The target was phosphomannose isomerase from Raoultella terrigena.

Target sequence: MPKAKAGGRSARACTSASFIETRRHWFSAPVTHHTHGGVNVLNLVEGAEAVVDSPSGAFAPFNVRYAETFIIPAAVGEYRISPSGQGIGQQLATIKAWVRG

Starting binder: EEEEEEEIEVNGNKVKVYVFKKTPDFRRIRKLFRKLQKKLEKEGIKSKSVIIVYPSDDGGKYKLYRIKYNNGGLDSEEEEIEEEEEEEEEEEED

Predicted complex (target, then binder):
């Protein structure tokens, strides 16, 4: 019985539990995101306002303002975040949290 | 039957989030939100609201649920964003 995982992605043996990752993403033009089968939790941490929409029409567009958190379910797949309102012309940023694994 | 609604913590206040029960991601959402809030605190940012996109059974559009947080008082507003043109317009005139 191997005590260590075979060489590969699990050989590092973080507890084999899912990892929560966070990443800051800067943008000043429309940017596409994808849930990749996992829920995404984001906050607009720079910039005045952005709009979140679904190219496939999964949800109606909604605006997010500075410091607002929004949650995109895994099943949405592709979604887009674009500068909006007073955010147009700014460099905006979100911090996204998701489960990697 | 009404179940115990799960709660998330927004700036130290617990908020009911029964809309989370409609997604398979519910438990991950709570963990992710907590992790994000810790990151925001290090940035000096307090989340002003939580906007939840959740599935709807009307055949096309996810619904929006917005929870607003104010220091000293917590309000929750439910905003549904609905698309009203999901079928071809059929003239029904007599």
């Amino acid at each position: 019985m191997p005590k260590a995982k075979a060489g590969g992605r699990s050989a590092r043996a973080c507890t084999s539990a899912s990892f929560i990752e966070t990443r800051r993403h800067w943008f000043s033009a429309p940017v596409t995101h994808h849930t990749h089968g996992g829920v995404n939790v984001l906050n607009l941490v720079e910039g005045a306002e952005a709009v979140v929409d679904s190219p496939s029409g999964a949800f109606a567009p909604f605006n997010v303002r500075y410091a607002e958190t929004f949650i995109i379910p895994a099943a949405v797949g592709e979604y887009r975040i674009s500068p909006s309102g007073q955010g147009i012309g700014q460099q905006l940023a979100t911090i996204k949290a998701w489960v990697r694994g | 039957e009404e179940e115990e609604e799960e709660e998330i913590e927004v700036n130290g206040n617990k908020v009911k989030v029964y809309v989370f029960k409609k997604t398979p991601d519910f438990r991950r959402i709570r963990k992710l939100f907590r992790k994000l809030q810790k990151k925001l605190e290090k940035e000096g940012i307090k989340s002003k609201s939580v906007i939840i996109v959740y599935p709807s059974d009307d055949g096309g559009k996810y619904k929006l649920y917005r929870i607003k947080y104010n220091n000293g008082g917590l309000d929750s507003e439910e905003e549904e964003i609905e698309e009203e043109e999901e079928e071809e317009e059929e003239e029904e005139e007599d």

All structures and binding effects described here come from prediction rather than measurement.

## Round 1

Versus the starting reference, L36F+Y54F was predicted to be the weaker binder. In the binder's second helix, L36 had rested against target V41, L42 and I95. Phenylalanine also reached target N43, T69 and A97, but binder K35 lost target T22, and strand residue 54 lost its faint contact with target P73. The larger ring may have crowded the site, although its effect was not isolated.

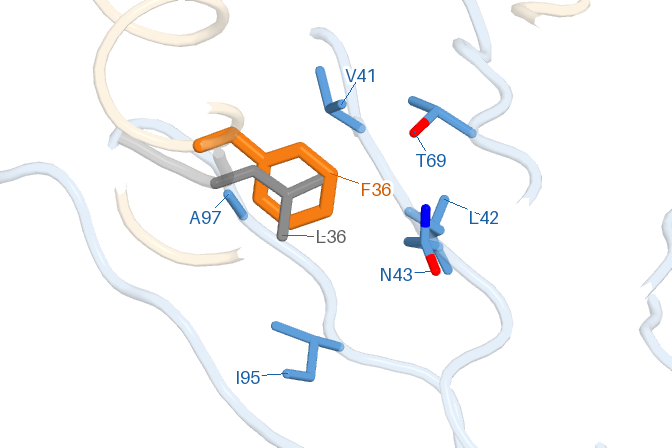
L36F is shown near target V41, L42, N43 and I95, with the old side chain gray, the new one orange and target residues blue. In every panel, a dashed line is a polar contact in that particular model; only those that persist from model to model count as bonds in the text.

## Round 2

The K31P+G60R+K61L variant was predicted to bind about as well as the reference and was not kept. Binder helix position 31 only grazed target I20, before and after. In a binder loop, position 61 stayed marginal to target G57 and A58, while R60 made no lasting contact. Their peripheral placement may explain the tolerance.

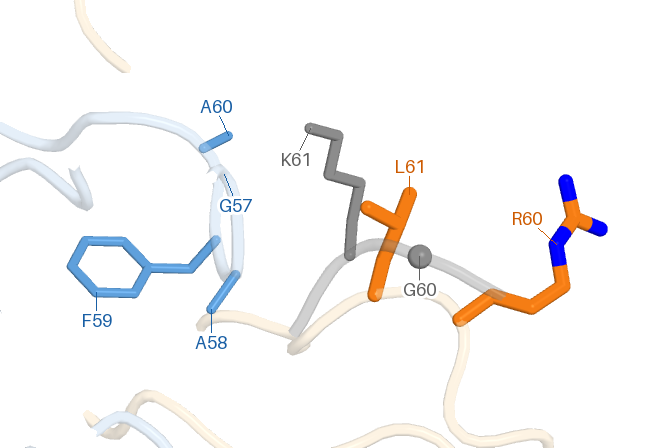
G60R and K61L are shown beside target G57, A58, F59 and A60.

## Round 3

Against the reference, L40H+E43S came out far weaker in prediction. On the binder's second helix, L40 had leaned on target N43, while E43 formed a salt bridge with target R24 and touched target I95. The variant could not be placed reliably. Serine is short and uncharged, so losing the bridge was a plausible cause, as was the more polar histidine.

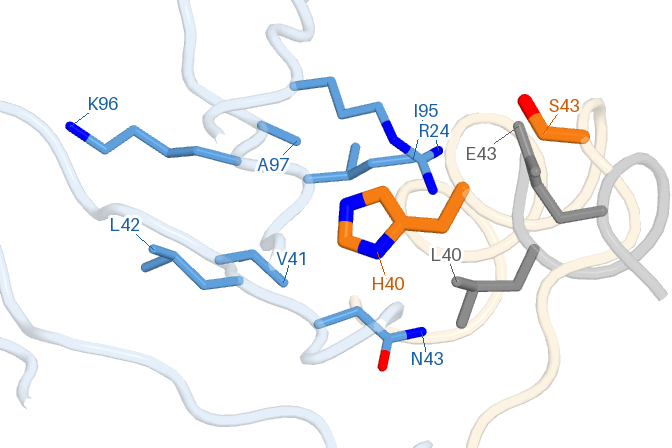
L40H and E43S are shown near target R24, N43 and I95.

## Round 4

L32T+V53D+Y54F brought a predicted loss in affinity. Binder L32 had covered a largely hydrophobic target patch, of which threonine kept only V41, A97 and W98. Binder V53 had nestled against target F59, F62 and P73 and made a backbone hydrogen bond with target I71. Aspartate lost all of this, and the binder shifted, although its F54 now met target P73. A charge probably suited that nonpolar surface poorly.

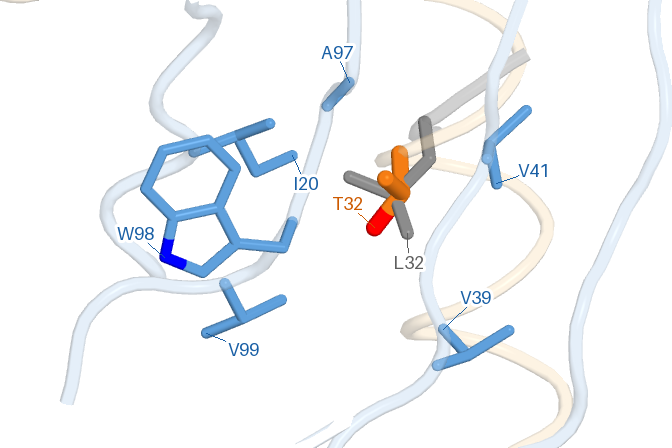
L32T is shown against target I20, V39, V41, A97, W98 and V99.

## Round 5

The pair I29N+K31F was expected to make a worse binder. Binder helix residue I29 had touched target V39 and I71, but asparagine retained only V39, and binder F31 found no stable partner. The binder moved, bringing its R66 near the like-charged target R65. A polar amide was likely a poor substitute between aliphatic side chains.

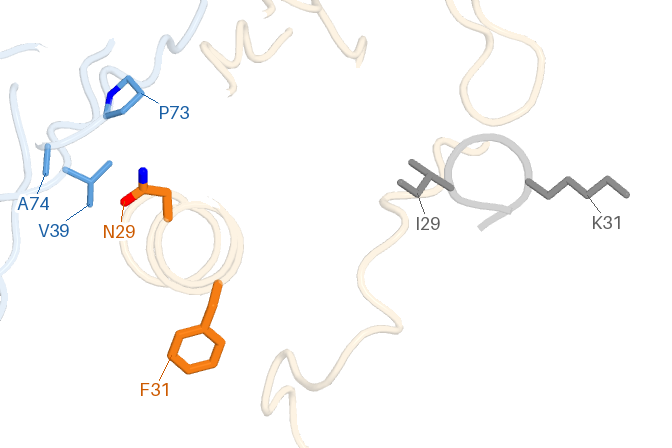
I29N and K31F are shown near target V39, P73 and A74, with the old binder overlaid on the new pose.

## Round 6

L40K+E43G+K46M was predicted to underperform the reference by a wide margin, and no dependable binding arrangement emerged. Binder loop residue K46 had merely brushed target A67, so the helix mutations were the likelier causes. Glycine removed the charge paired with target R24 and tends to loosen helices, while lysine added positive charge nearby.

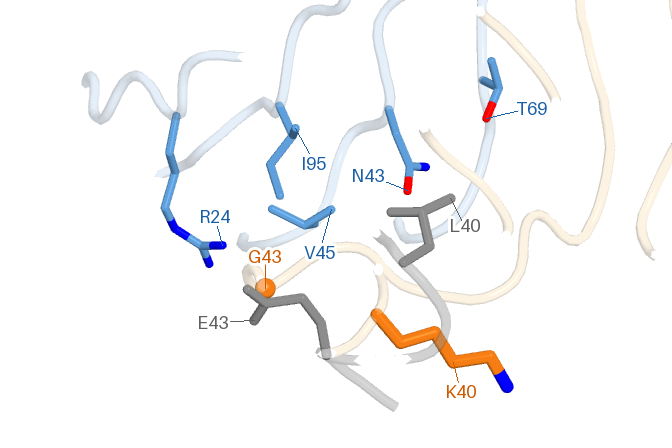
E43G and L40K are shown near target R24, N43 and I95.

## Round 7

Versus the reference, F20Y+K46E was modelled as an equally good binder, and it was not adopted. Tyrosine at binder position 20 turned a glancing contact with target I71 into closer packing, without evident benefit. Binder position 46 stayed at the fringe of target A67, which may be why reversing its charge was tolerated.

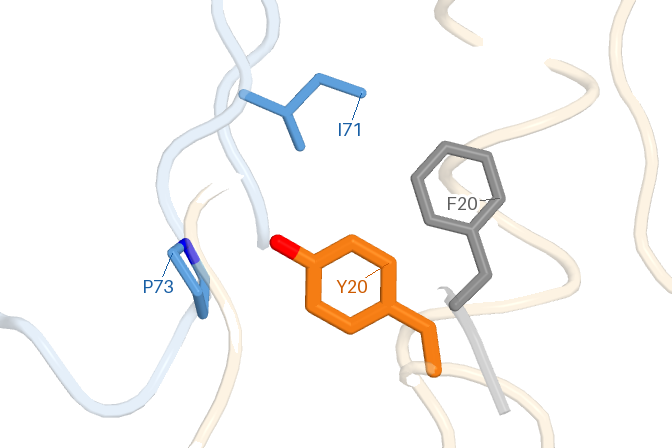
F20Y is shown beside target I71 and P73.

## Round 8

The I29Q+E43S+V50H variant was predicted to bind much worse, and its position on the target was uncertain. Binder I29 and strand residue V50 had both rested on target I71. Making them more polar while removing the salt bridge to target R24 plausibly undermined separate parts of the interface at once.

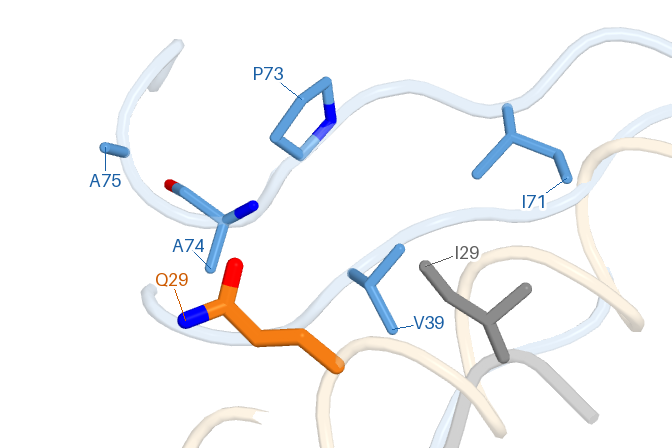
I29Q is shown near target V39, I71 and P73, with the variant overlaid on the earlier pose.

## Round 9

Against the reference, F33L+K48R was computed to be equivalent, so it was not retained. Binder helix position 33 traded target T69 for V41 and I71. In the binder's loop, R48 preserved the contacts with target A67 and added a hydrogen bond to the backbone of target Y66, but approached the positive target R65. Gains and costs may have cancelled.

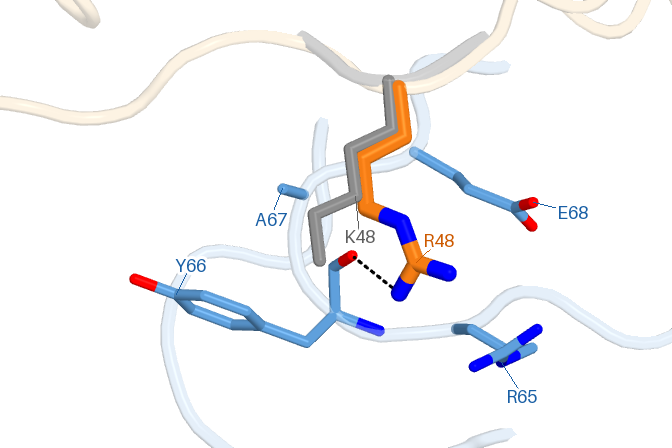
K48R is shown beside target R65, Y66, A67 and E68.

## Round 10

L36I+I45T gave a predicted drop in affinity and no trustworthy model of the complex. Isoleucine branches closer to the backbone than leucine and may have fitted target V41, L42 and I95 less well. Threonine also put a hydroxyl where binder loop residue I45 had met nonpolar target V45 and A67. Either could have been responsible.

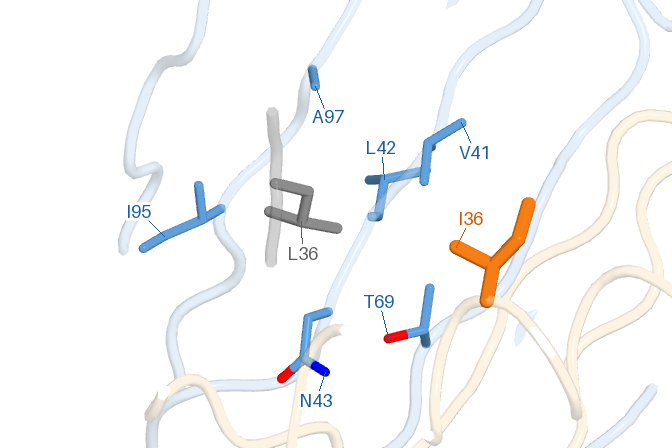
L36I is shown near target V41, L42 and I95, with the variant overlaid on the earlier pose.

## Round 11

The pair I29P+K31G was expected to make a much worse binder, with no reliable placement on the target. Besides removing the isoleucine that touched target V39 and I71, it put helix-disfavoring residues close together in the binder. Since proline had been tolerated at position 31, suspicion fell mainly on position 29.

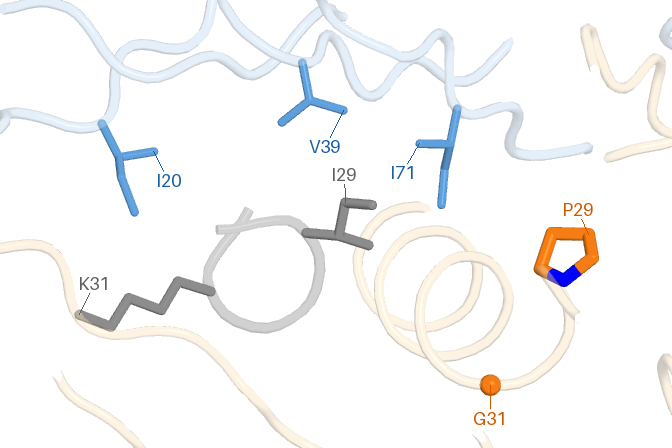
I29P and K31G are shown near target I20, V39 and I71, with the variant overlaid on the earlier pose.

## Round 12

K48R+S49A+L64I was predicted to outperform the reference and replaced it. Binder R48 again bonded to the backbone of target Y66, this time without the close approach to target R65. Binder A49 gave up serine's hydrogen bond to target E68 but kept its packing there and its backbone pairing with target T69. On the binder's fourth strand, I64 touched target F59 as well as F62. No mutation could take sole credit.

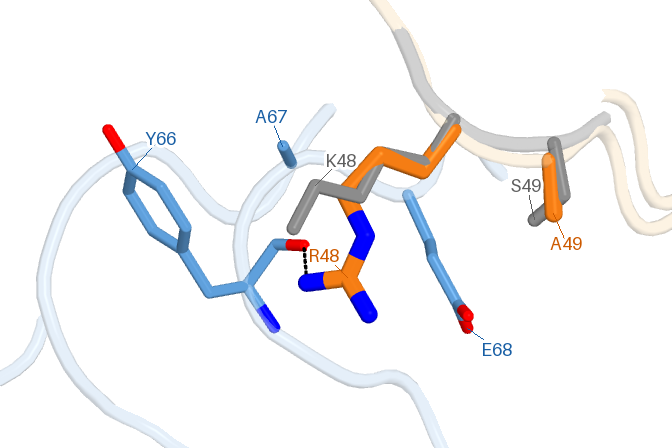
K48R and S49A are shown beside target Y66, A67 and E68.

## Round 13

Versus the new reference, R48K+D58K was modelled as the weaker binder. Restoring lysine at binder position 48 removed the hydrogen bond to target Y66, consistent with a benefit from arginine's longer reach. However, although binder loop position 58 had no persistent contact in either form, nearby K61 lost target A58, so the charge reversal may also have mattered.

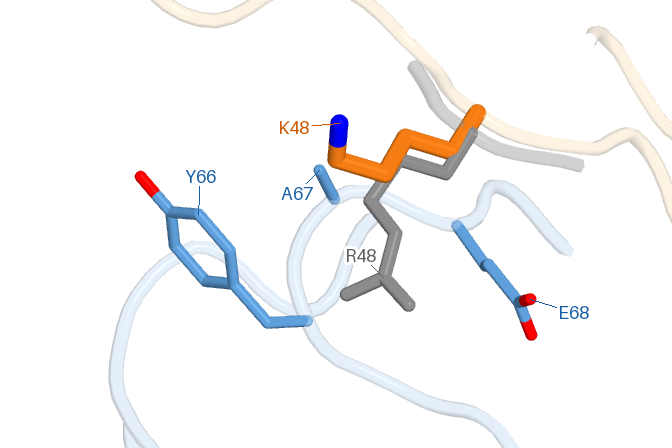
R48K is shown beside target Y66, A67 and E68.

## Round 14

The L32V+S47I variant was predicted to bind better, and it became the reference. Binder V32 kept target I20, V39, V41 and A97 but released W98 and V99. In the binder's loop, I47 gave up serine's hydrogen bond to target T69 and only skimmed target N43, A67 and T69. Binder R48 also lost its bond to target Y66. These contacts did not explain the improvement.

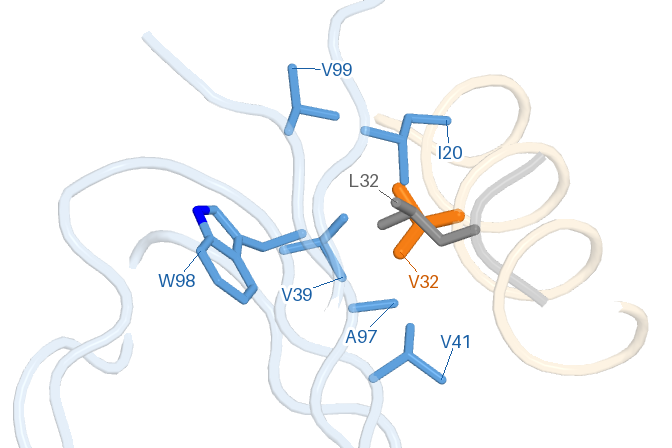
L32V is shown against target I20, V39, V41, A97, W98 and V99.

## Round 15

Against the reference, K35A+K46P+Y62L came out weaker in prediction. Binder A35 lost target T22, while binder P46 settled against target A67. Binder loop residue Y62 had touched target A58, P73 and V76. Leucine kept A58 and gained F59, but lost the others and the backbone bond to A58, perhaps lacking the ring's reach.

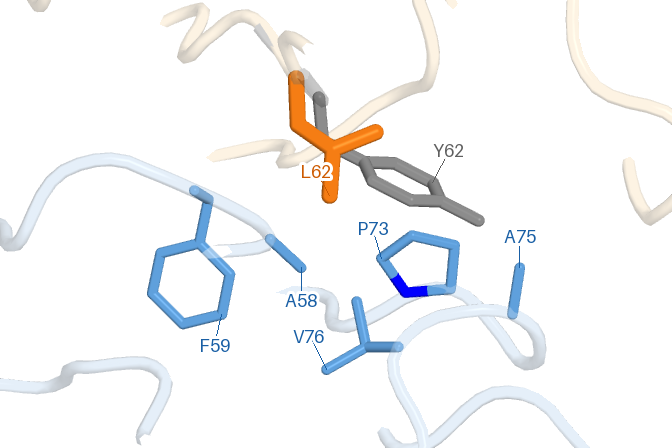
Y62L is shown near target A58, F59, P73 and V76.

## Round 16

Y54L+K61Q brought a predicted loss in affinity. Binder position 54 had no consistent target contact before or after, while binder Q61 gained a hydrogen bond to the backbone of target G57 and packing against target F59. The added contacts left the decline unexplained, though tyrosine might have supported the binder's own fold.

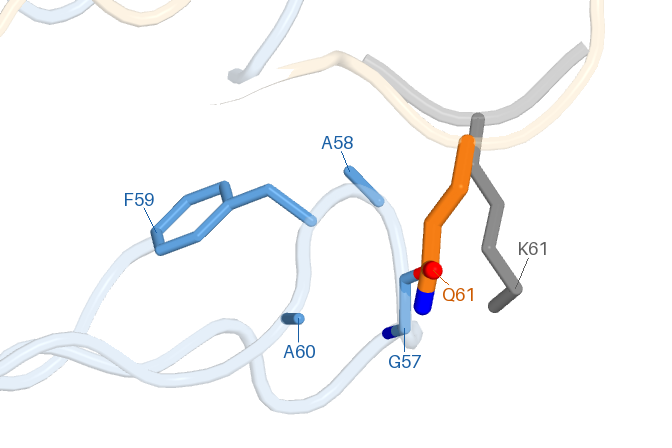
K61Q is shown beside target G57, A58, F59 and A60.

## Round 17

The pair A49V+Y62R was expected to make a far worse binder. Binder V49 retained alanine's contacts with target E68 and T69. Binder R62, however, abandoned target A58, P73 and V76 for A60, and the binder shifted. A flexible, charged side chain seemed ill suited to the nonpolar surface that tyrosine had covered.

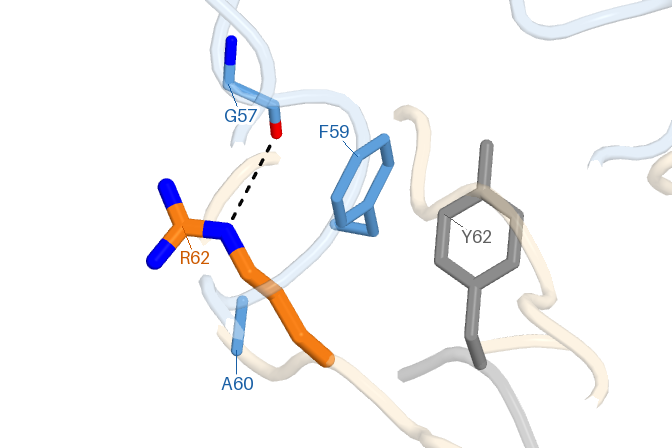
Y62R is shown near target G57, F59 and A60, with the old binder overlaid on the new pose.

## Round 18

R28E+Y62L was predicted to underperform the reference. Binder helix position 28 kept target V99 and added V39. This time binder L62 preserved the backbone bond to target A58, yet again lost target P73 and V76. That recurring loss suggested that tyrosine's packing mattered, although position 62 was never changed alone.

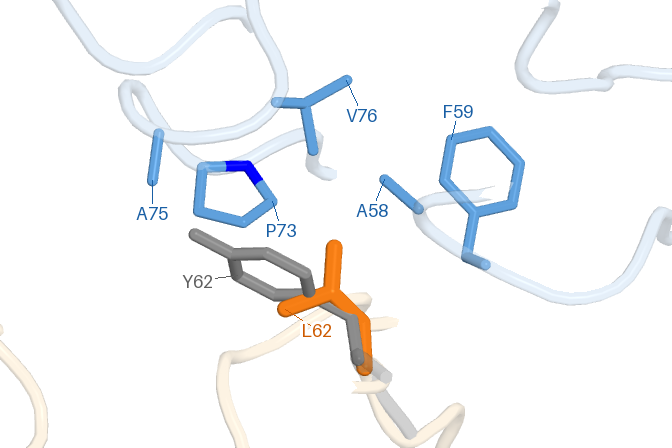
Y62L is shown against target A58, F59, P73 and V76.

## What the target favored

The best design came from round 14 and carried L32V+S47I+K48R+S49A+L64I. It was predicted to bind far better than the starting binder, with a confidently modelled interface.

Final binder: EEEEEEEIEVNGNKVKVYVFKKTPDFRRIRKVFRKLQKKLEKEGIKIRAVIIVYPSDDGGKYKIYRIKYNNGGLDSEEEEIEEEEEEEEEEEED

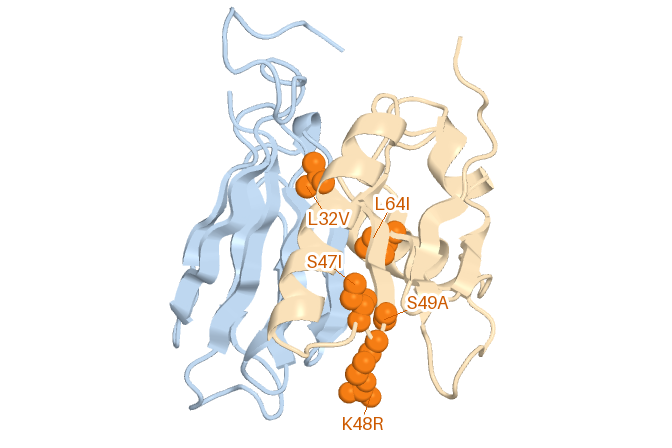
The final complex is shown with the target pale blue, the binder pale orange and side chains that differ from the start as orange spheres.

Because mutations always came in groups, preferences at single positions remained inferences. Along the binder's second helix, the predictions favored aliphatic side chains: I29 against target V39 and I71, V32 against target I20, V41 and A97, and L36 against target V41, L42 and I95. Farther along, they favored binder L40 and an acidic E43 facing target R24.

Binder residues 48 to 53 paired their backbone with target A67, T69 and I71. Here the predictions favored arginine at 48, alanine at 49 and hydrophobic V50, I51 and V53. Beyond this strand, they favored aromatic binder Y62 over target P73 and V76, with binder I64 beside target F62.

The predictions argued against polar or charged residues at binder positions 29 and 53, proline at 29, and replacing L36, E43 or Y62. Peripheral binder positions such as 31 and 46 tolerated some substitutions, and extra contacts alone did not ensure stronger predicted binding.